# A nanobody interface with a PqqD family protein

The target is a PqqD family protein from Gloeobacterales, or possibly one domain of it.

Target sequence: MNPAQANSTHPQARSDVLGEFLADGSAVLFDPLTSVAHELNPTAALVWDWCDGEHSADQIVAAVEECFGTGGQDCRRDVYYFLAYLEGLGLLARAGEQHP

Starting nanobody: QVQLQESGGGLVQPGGSLRLSCAASGSIFRTADWGWYRQDPGKGRELVALILRDGSTNYAGSVKGRFTISRDNAKNTVYLEMSSLKPEDTAVYYCNADVFVTPSFAIRFWGQGTQVTVSS

In silico complex, binder last:
Amino acid sequence: MNPAQANSTHPQARSDVLGEFLADGSAVLFDPLTSVAHELNPTAALVWDWCDGEHSADQIVAAVEECFGTGGQDCRRDVYYFLAYLEGLGLLARAGEQHP
Amino acid sequence: QVQLQESGGGLVQPGGSLRLSCAASGSIFRTADWGWYRQDPGKGRELVALILRDGSTNYAGSVKGRFTISRDNAKNTVYLEMSSLKPEDTAVYYCNADVFVTPSFAIRFWGQGTQVTVSS
């Protein structure tokens, strides 16, 4: 097995986070480590759905642009920011970097 | 983490008034759309009032003219002023916030709820 694990270029949701999509495209995520539920609006839920370790951040940008009609650098910046936000909440698998 | 704490509920006579408050943690108050919802036992939550990031407001038809939503950015607090209260306004009232971390992406938070009882 390659010790270089998937990093921030292919975001991956923690496998123990429980997710349910609602009819309007929003999602509820339950983090069993913190016992906190997170409710995401439909655009945020799409980003989460693509955090499967199989898609790059830029592929996620393309998906958001296609589904919601946004484009250009603002969409890319926002997706990258939101991925970092999810990482800060502890909902993504670690990229292998340590921060004090 | 954003945390929401409601207060101001209670028992009131028909025709009376109450002011509900929802205090938010953190400096992200201005990046949120806020709402008040209410819930009867055994039913889903129904929208009562919204105040959006741009300051615009929306109300359920059943409360228009009687309830006013407002916010105080200095106190990180959203209010629901309720007047001309009726027995059918009896419910648990919840505040919520959609906190936009980017222009498109929001996380939704809920308070614990505060009981309002309008009793003749």

The site on the target comprises a strand from V36 to L40, loop residues N41 and T70, and a helical surface that includes T43, A44, V47, D78, V79, Y81, F82 and Y85. Numbering is sequential along each chain and follows no antibody scheme. All structures and outcomes here are computed rather than measured.

Each trial mutates the current lead, the best nanobody so far, and is compared with it. The first lead is the starting design, which has no reliably modelled position on the target.

## The middle of CDR3

Trial 1. The predicted affinity for F105->I is compromised. Neither version is placed reliably, so contacts cannot explain the loss.

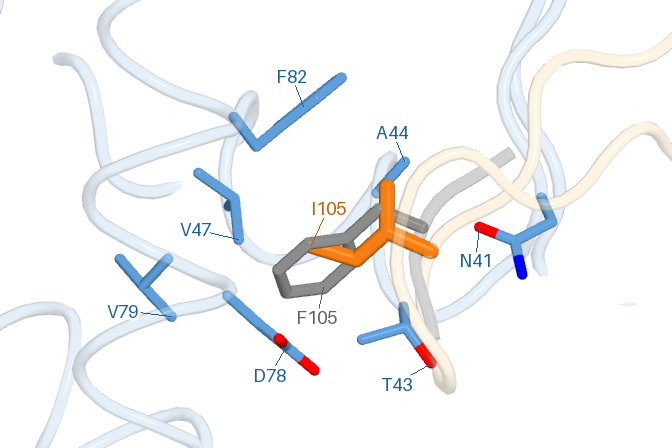
F105->I near target T43, V47 and F82, with the old side chain gray, the new one orange and target residues blue. Dashes in these pictures mark polar contacts in a single prediction; the text counts only contacts that most of the models share.

Trial 2. Once F105->P is in the sequence, affinity is expected to be lower. Proline removes the aromatic ring and restricts the backbone, but the binding geometry stays too uncertain to assign a cause.

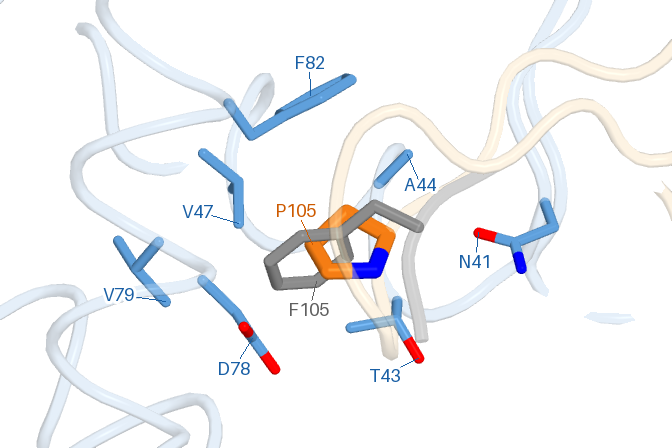
F105->P with target T43, V47 and F82.

Trial 3. After V101->L/A106->Y, modelled affinity is lower. Both side chains grow, no dependable complex emerges, and their effects cannot be separated. The starting design remains the current lead.

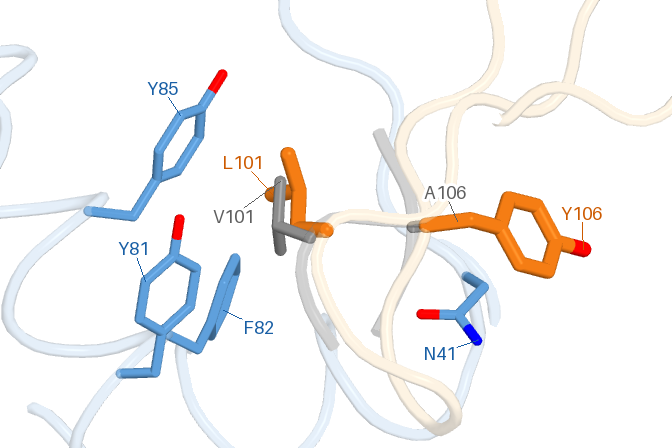
V101->L/A106->Y with target N41, Y81, F82 and Y85.

Trial 4. The predicted affinity for A106->V is improved, and the mutation is carried forward. The nanobody now takes a defined position, with V106 resting against target N41 and hydrogen bonding to it, including backbone to backbone. Alanine has the same backbone groups, so the gain may come from valine's added surface or its preference for an extended conformation.

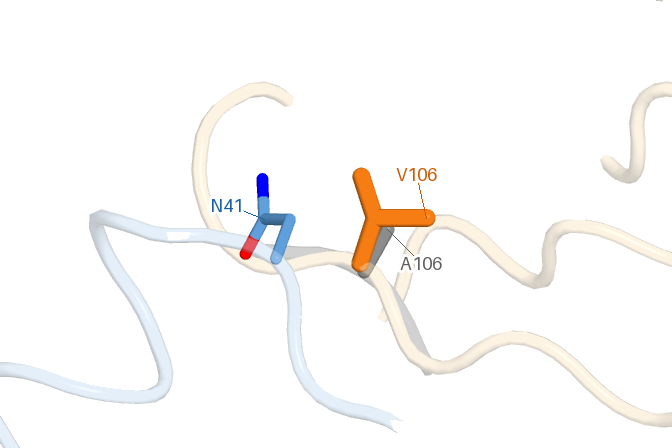
A106->V with target N41.

## The target strand and neighbouring helices

Trial 5. Once I107->V is in the sequence, affinity is expected to be higher, and V107 joins the current lead. Isoleucine touches target L40, F82 and Y85, whereas valine retains L40 and Y85. Binder T102 also gains contact with target Y81, suggesting that the smaller side chain lets the loop settle more favorably.

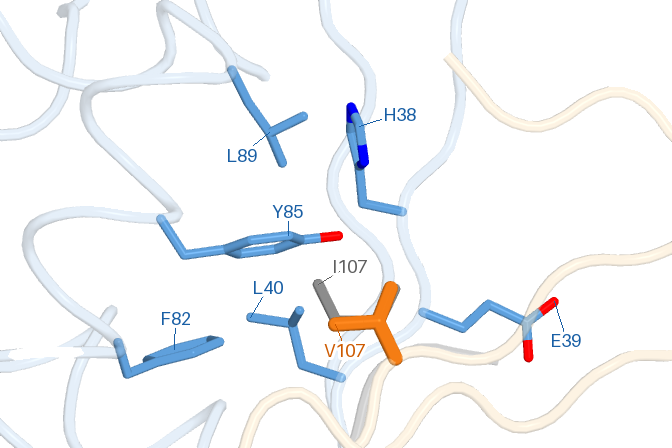
I107->V with target L40, F82 and Y85.

Trial 6. After R108->K, modelled affinity is lower. Both residues lie against target E39, share a backbone hydrogen bond with it and complement its negative charge. The contacts do not explain the preference for arginine.

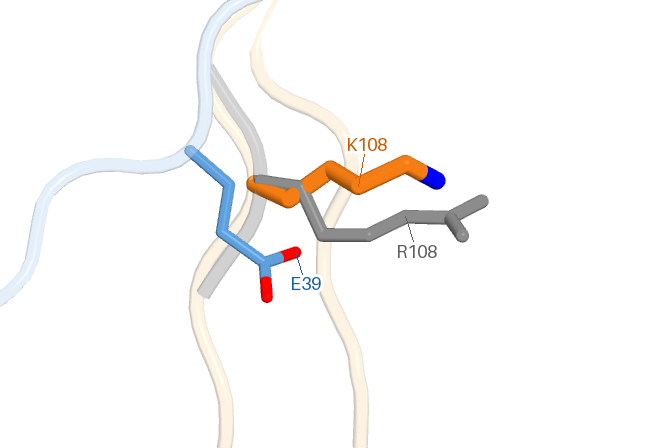
R108->K with target E39.

Trial 7. The predicted affinity for P103->Y/R108->S is compromised. Binder P103 grazes target D78, while tyrosine finds no stable partner. Serine keeps the backbone bond to target E39 but loses the packing, and binder F109 gains contact with target H38. Removing a long, positive side chain beside a glutamate is plausibly costly, though neither mutation is isolated.

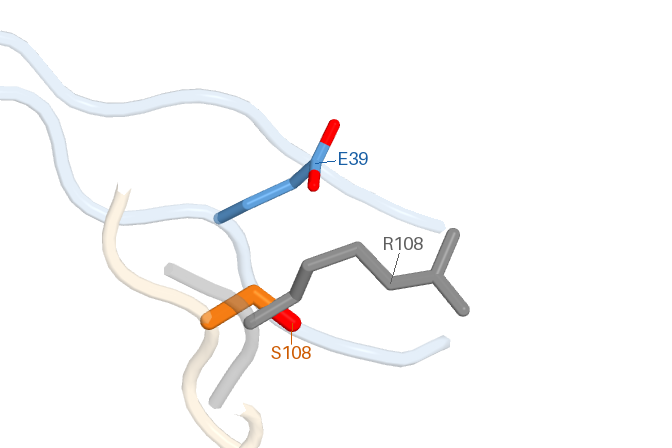
R108->S with target E39.

## The CDR3 tip and the helical surface

Trial 8. Once F105->L is in the sequence, affinity is expected to be far lower. In the current lead, F105 nestles among target T43, A44, V47, D78, V79 and F82. With leucine, the complex is no longer modelled reliably. This largely nonpolar pocket probably needs the broad, flat ring to fill it.

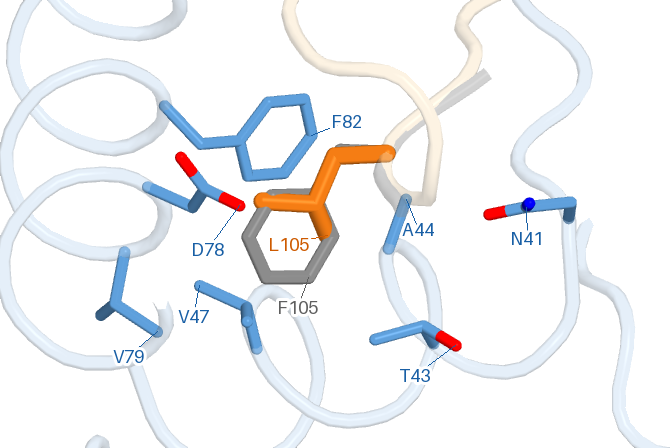
F105->L with target A44, V47, V79 and F82.

Trial 9. After T31->N/S104->L, modelled affinity is higher, and both mutations are kept. Binder position 31, in CDR1, makes no lasting contact in either form. L104 preserves serine's backbone hydrogen bonds to target N41 and T43 and adds packing against T70, C75 and D78. Binder T102 gains a hydrogen bond to target D78. Leucine's larger nonpolar surface is a plausible contributor, but the gain belongs to the pair.

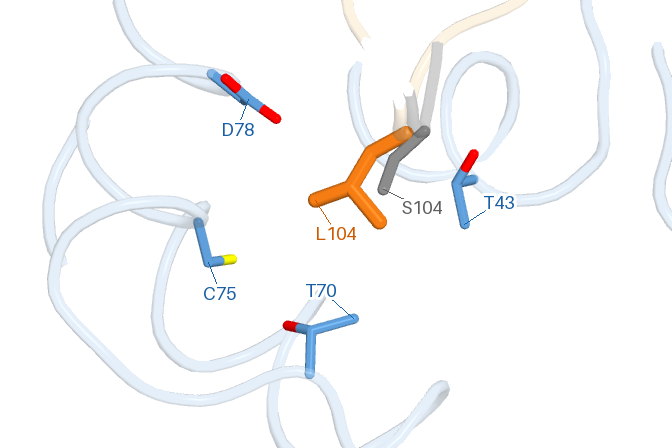
S104->L with target T43, T70, C75 and D78.

Trial 10. The predicted affinity for T102->Q/L104->T is severely compromised. Glutamine still touches target D78 and Y81 but lacks threonine's hydrogen bond to D78. At binder position 104, the backbone bonds survive, while packing shifts from target T70, C75 and D78 to T43. Either the missing bond or the shorter reach could account for the drop, as could both.

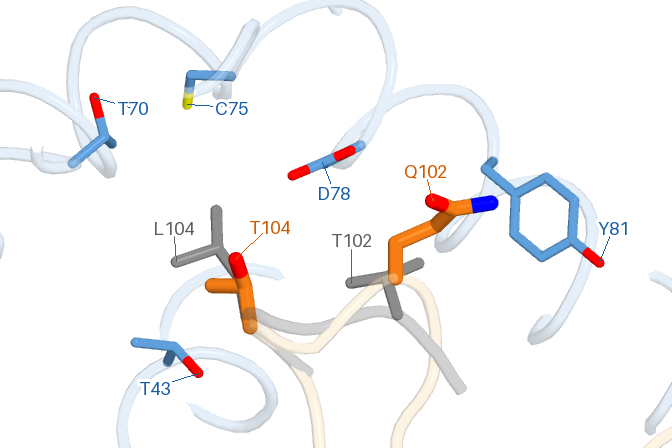
T102->Q/L104->T with target T43, T70, C75, D78 and Y81.

Trial 11. Once F105->L is introduced into the updated lead, affinity is expected to be far lower. This time the complex is interpretable: leucine touches target T43, A44, D78 and F82 but misses V47 and V79. Binder L104 also loses its backbone bond to target T43. This supports the inference that leucine underfills the pocket.

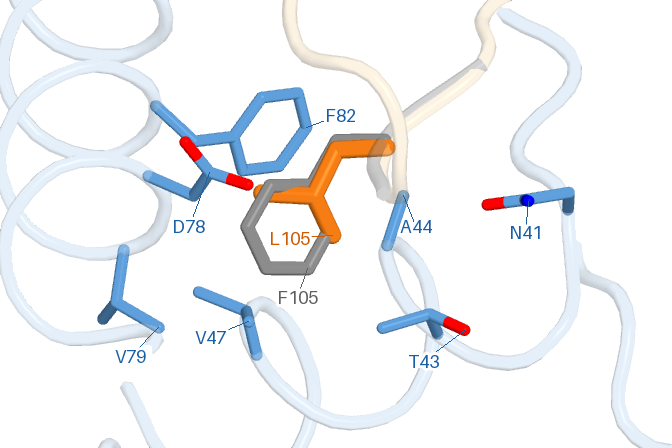
F105->L with target T43, V47, V79 and F82.

Trial 12. After F105->Q/V106->H, modelled affinity is much lower. The current lead's pocket contacts and bonds to target N41 give way to an uncertain placement. Polar glutamine probably suits the pocket poorly, and histidine lacks valine's strong strand preference, but their separate costs are unknown.

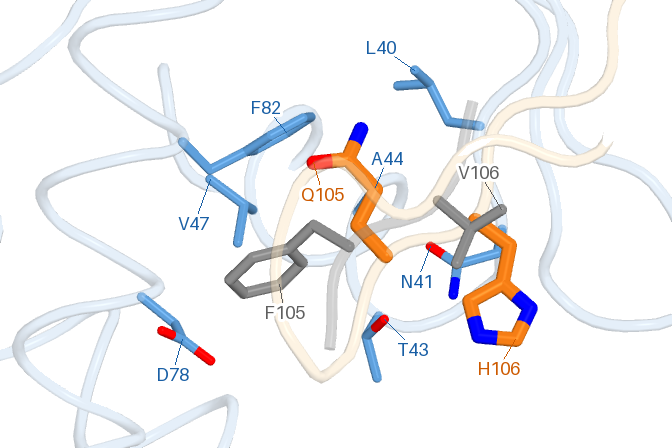
F105->Q/V106->H laid onto the earlier design's pose, with target N41, T43, V47 and F82.

## CDR3 across the strand and helices

Trial 13. The predicted affinity for V107->I is compromised, in agreement with trial 5. The reversion keeps target L40 and Y85 and restores contact with F82, while binder F105 additionally reaches target V64. More contacts therefore need not mean a better fit, and these do not reveal why valine is preferred.

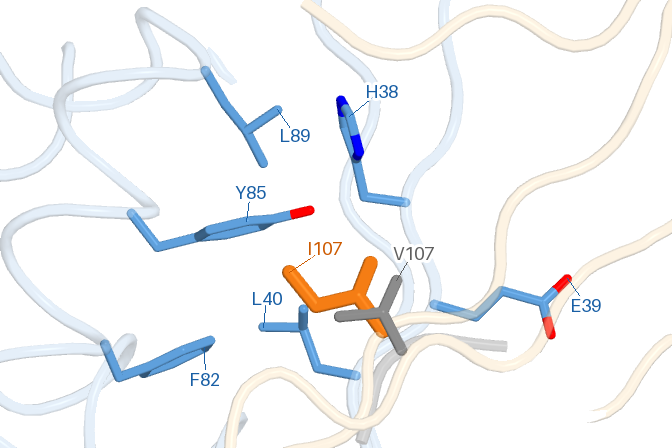
V107->I with target L40, F82 and Y85.

Trial 14. Once L104->P/R108->K is in the sequence, affinity is expected to be about unchanged, and the current lead stays. Proline keeps the backbone bonds and the contact with target D78 but gives up T70 and C75. Lysine engages target E39 as arginine does. Binder T102 loses its bond to target D78, while binder F105 gains target V64. Since lysine alone is unfavorable in trial 6, proline may compensate by stiffening the loop, though it is not tested alone.

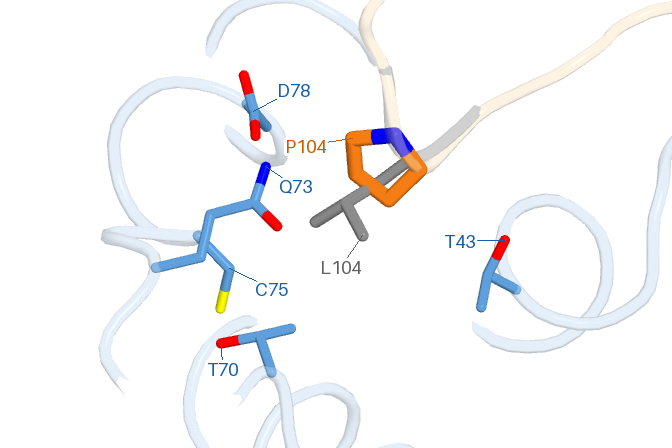
L104->P with target T43, T70, C75 and D78.

Trial 15. After F105->W, modelled affinity is far lower. Phenylalanine sits within the helical pocket, whereas the tryptophan variant cannot be positioned with confidence. Aromatic character alone appears insufficient, and the larger ring system is probably too bulky.

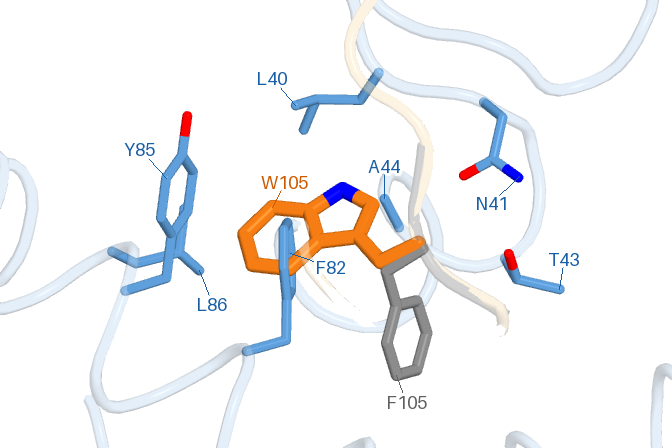
F105->W laid onto the earlier design's pose, with target L40, A44, F82 and Y85.

Trial 16. The predicted affinity for F109->Y is improved, and the mutation is retained. Phenylalanine only brushes target Y85. Tyrosine lies against target V36 and H38 and hydrogen bonds to H38 and Y85, while binder V107 also gains contact with H38. The added hydroxyl likely secures the ring between the target's strand and helix.

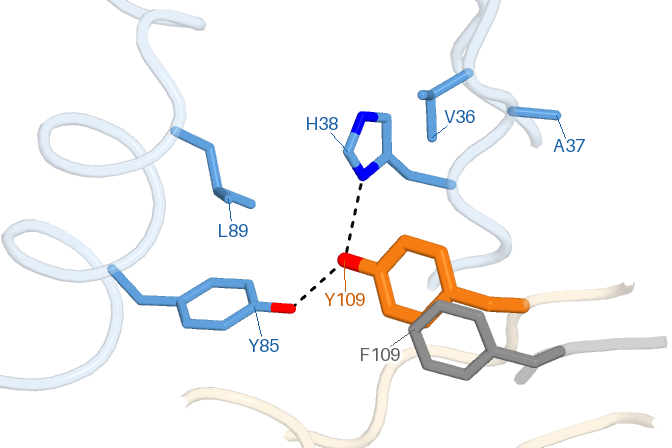
F109->Y with target V36, H38 and Y85.

## The whole interface

The best design overall carries T31->N/S104->L/A106->V/I107->V/F109->Y. It is predicted to bind far better than the start, and its interface is modelled with confidence.

Final nanobody: QVQLQESGGGLVQPGGSLRLSCAASGSIFRNADWGWYRQDPGKGRELVALILRDGSTNYAGSVKGRFTISRDNAKNTVYLEMSSLKPEDTAVYYCNADVFVTPLFVVRYWGQGTQVTVSS

CDR3 supplies most of the interface, including V101 against target Y81, F82 and Y85, and V107 against target H38, L40, F82 and Y85. Elsewhere, binder V2 touches target V36, binder I28 meets target Y85, and binder W110 hydrogen bonds to target E39.

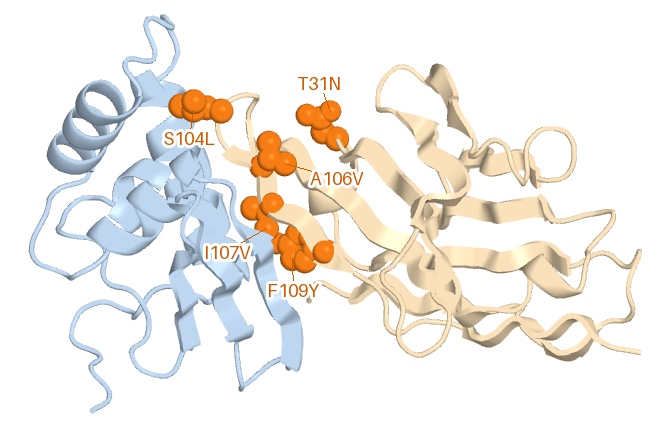
The final complex, with the target pale blue, the binder pale orange and side chains that differ from the start as orange spheres.

## What the target wants from a binder

The predictions favor a CDR3 that fills the helical pocket with F105 and pairs its backbone with target N41 and E39 through binder positions 106 and 108. Along that stretch they favor compact, branched valines at 106 and 107, arginine at 108 beside the target's glutamate, and tyrosine at 109 to hydrogen bond with target H38 and Y85. At the tip, they favor T102, which bonds to target D78, together with nonpolar leucine at 104. Proline at 104 is tolerated when paired with K108.

The predictions most consistently disfavor replacing binder F105, whether with an aliphatic side chain or a larger ring. They also argue against isoleucine at 107, lysine alone at 108, and the pairs V101->L/A106->Y and P103->Y/R108->S, and strongly against T102->Q/L104->T and F105->Q/V106->H.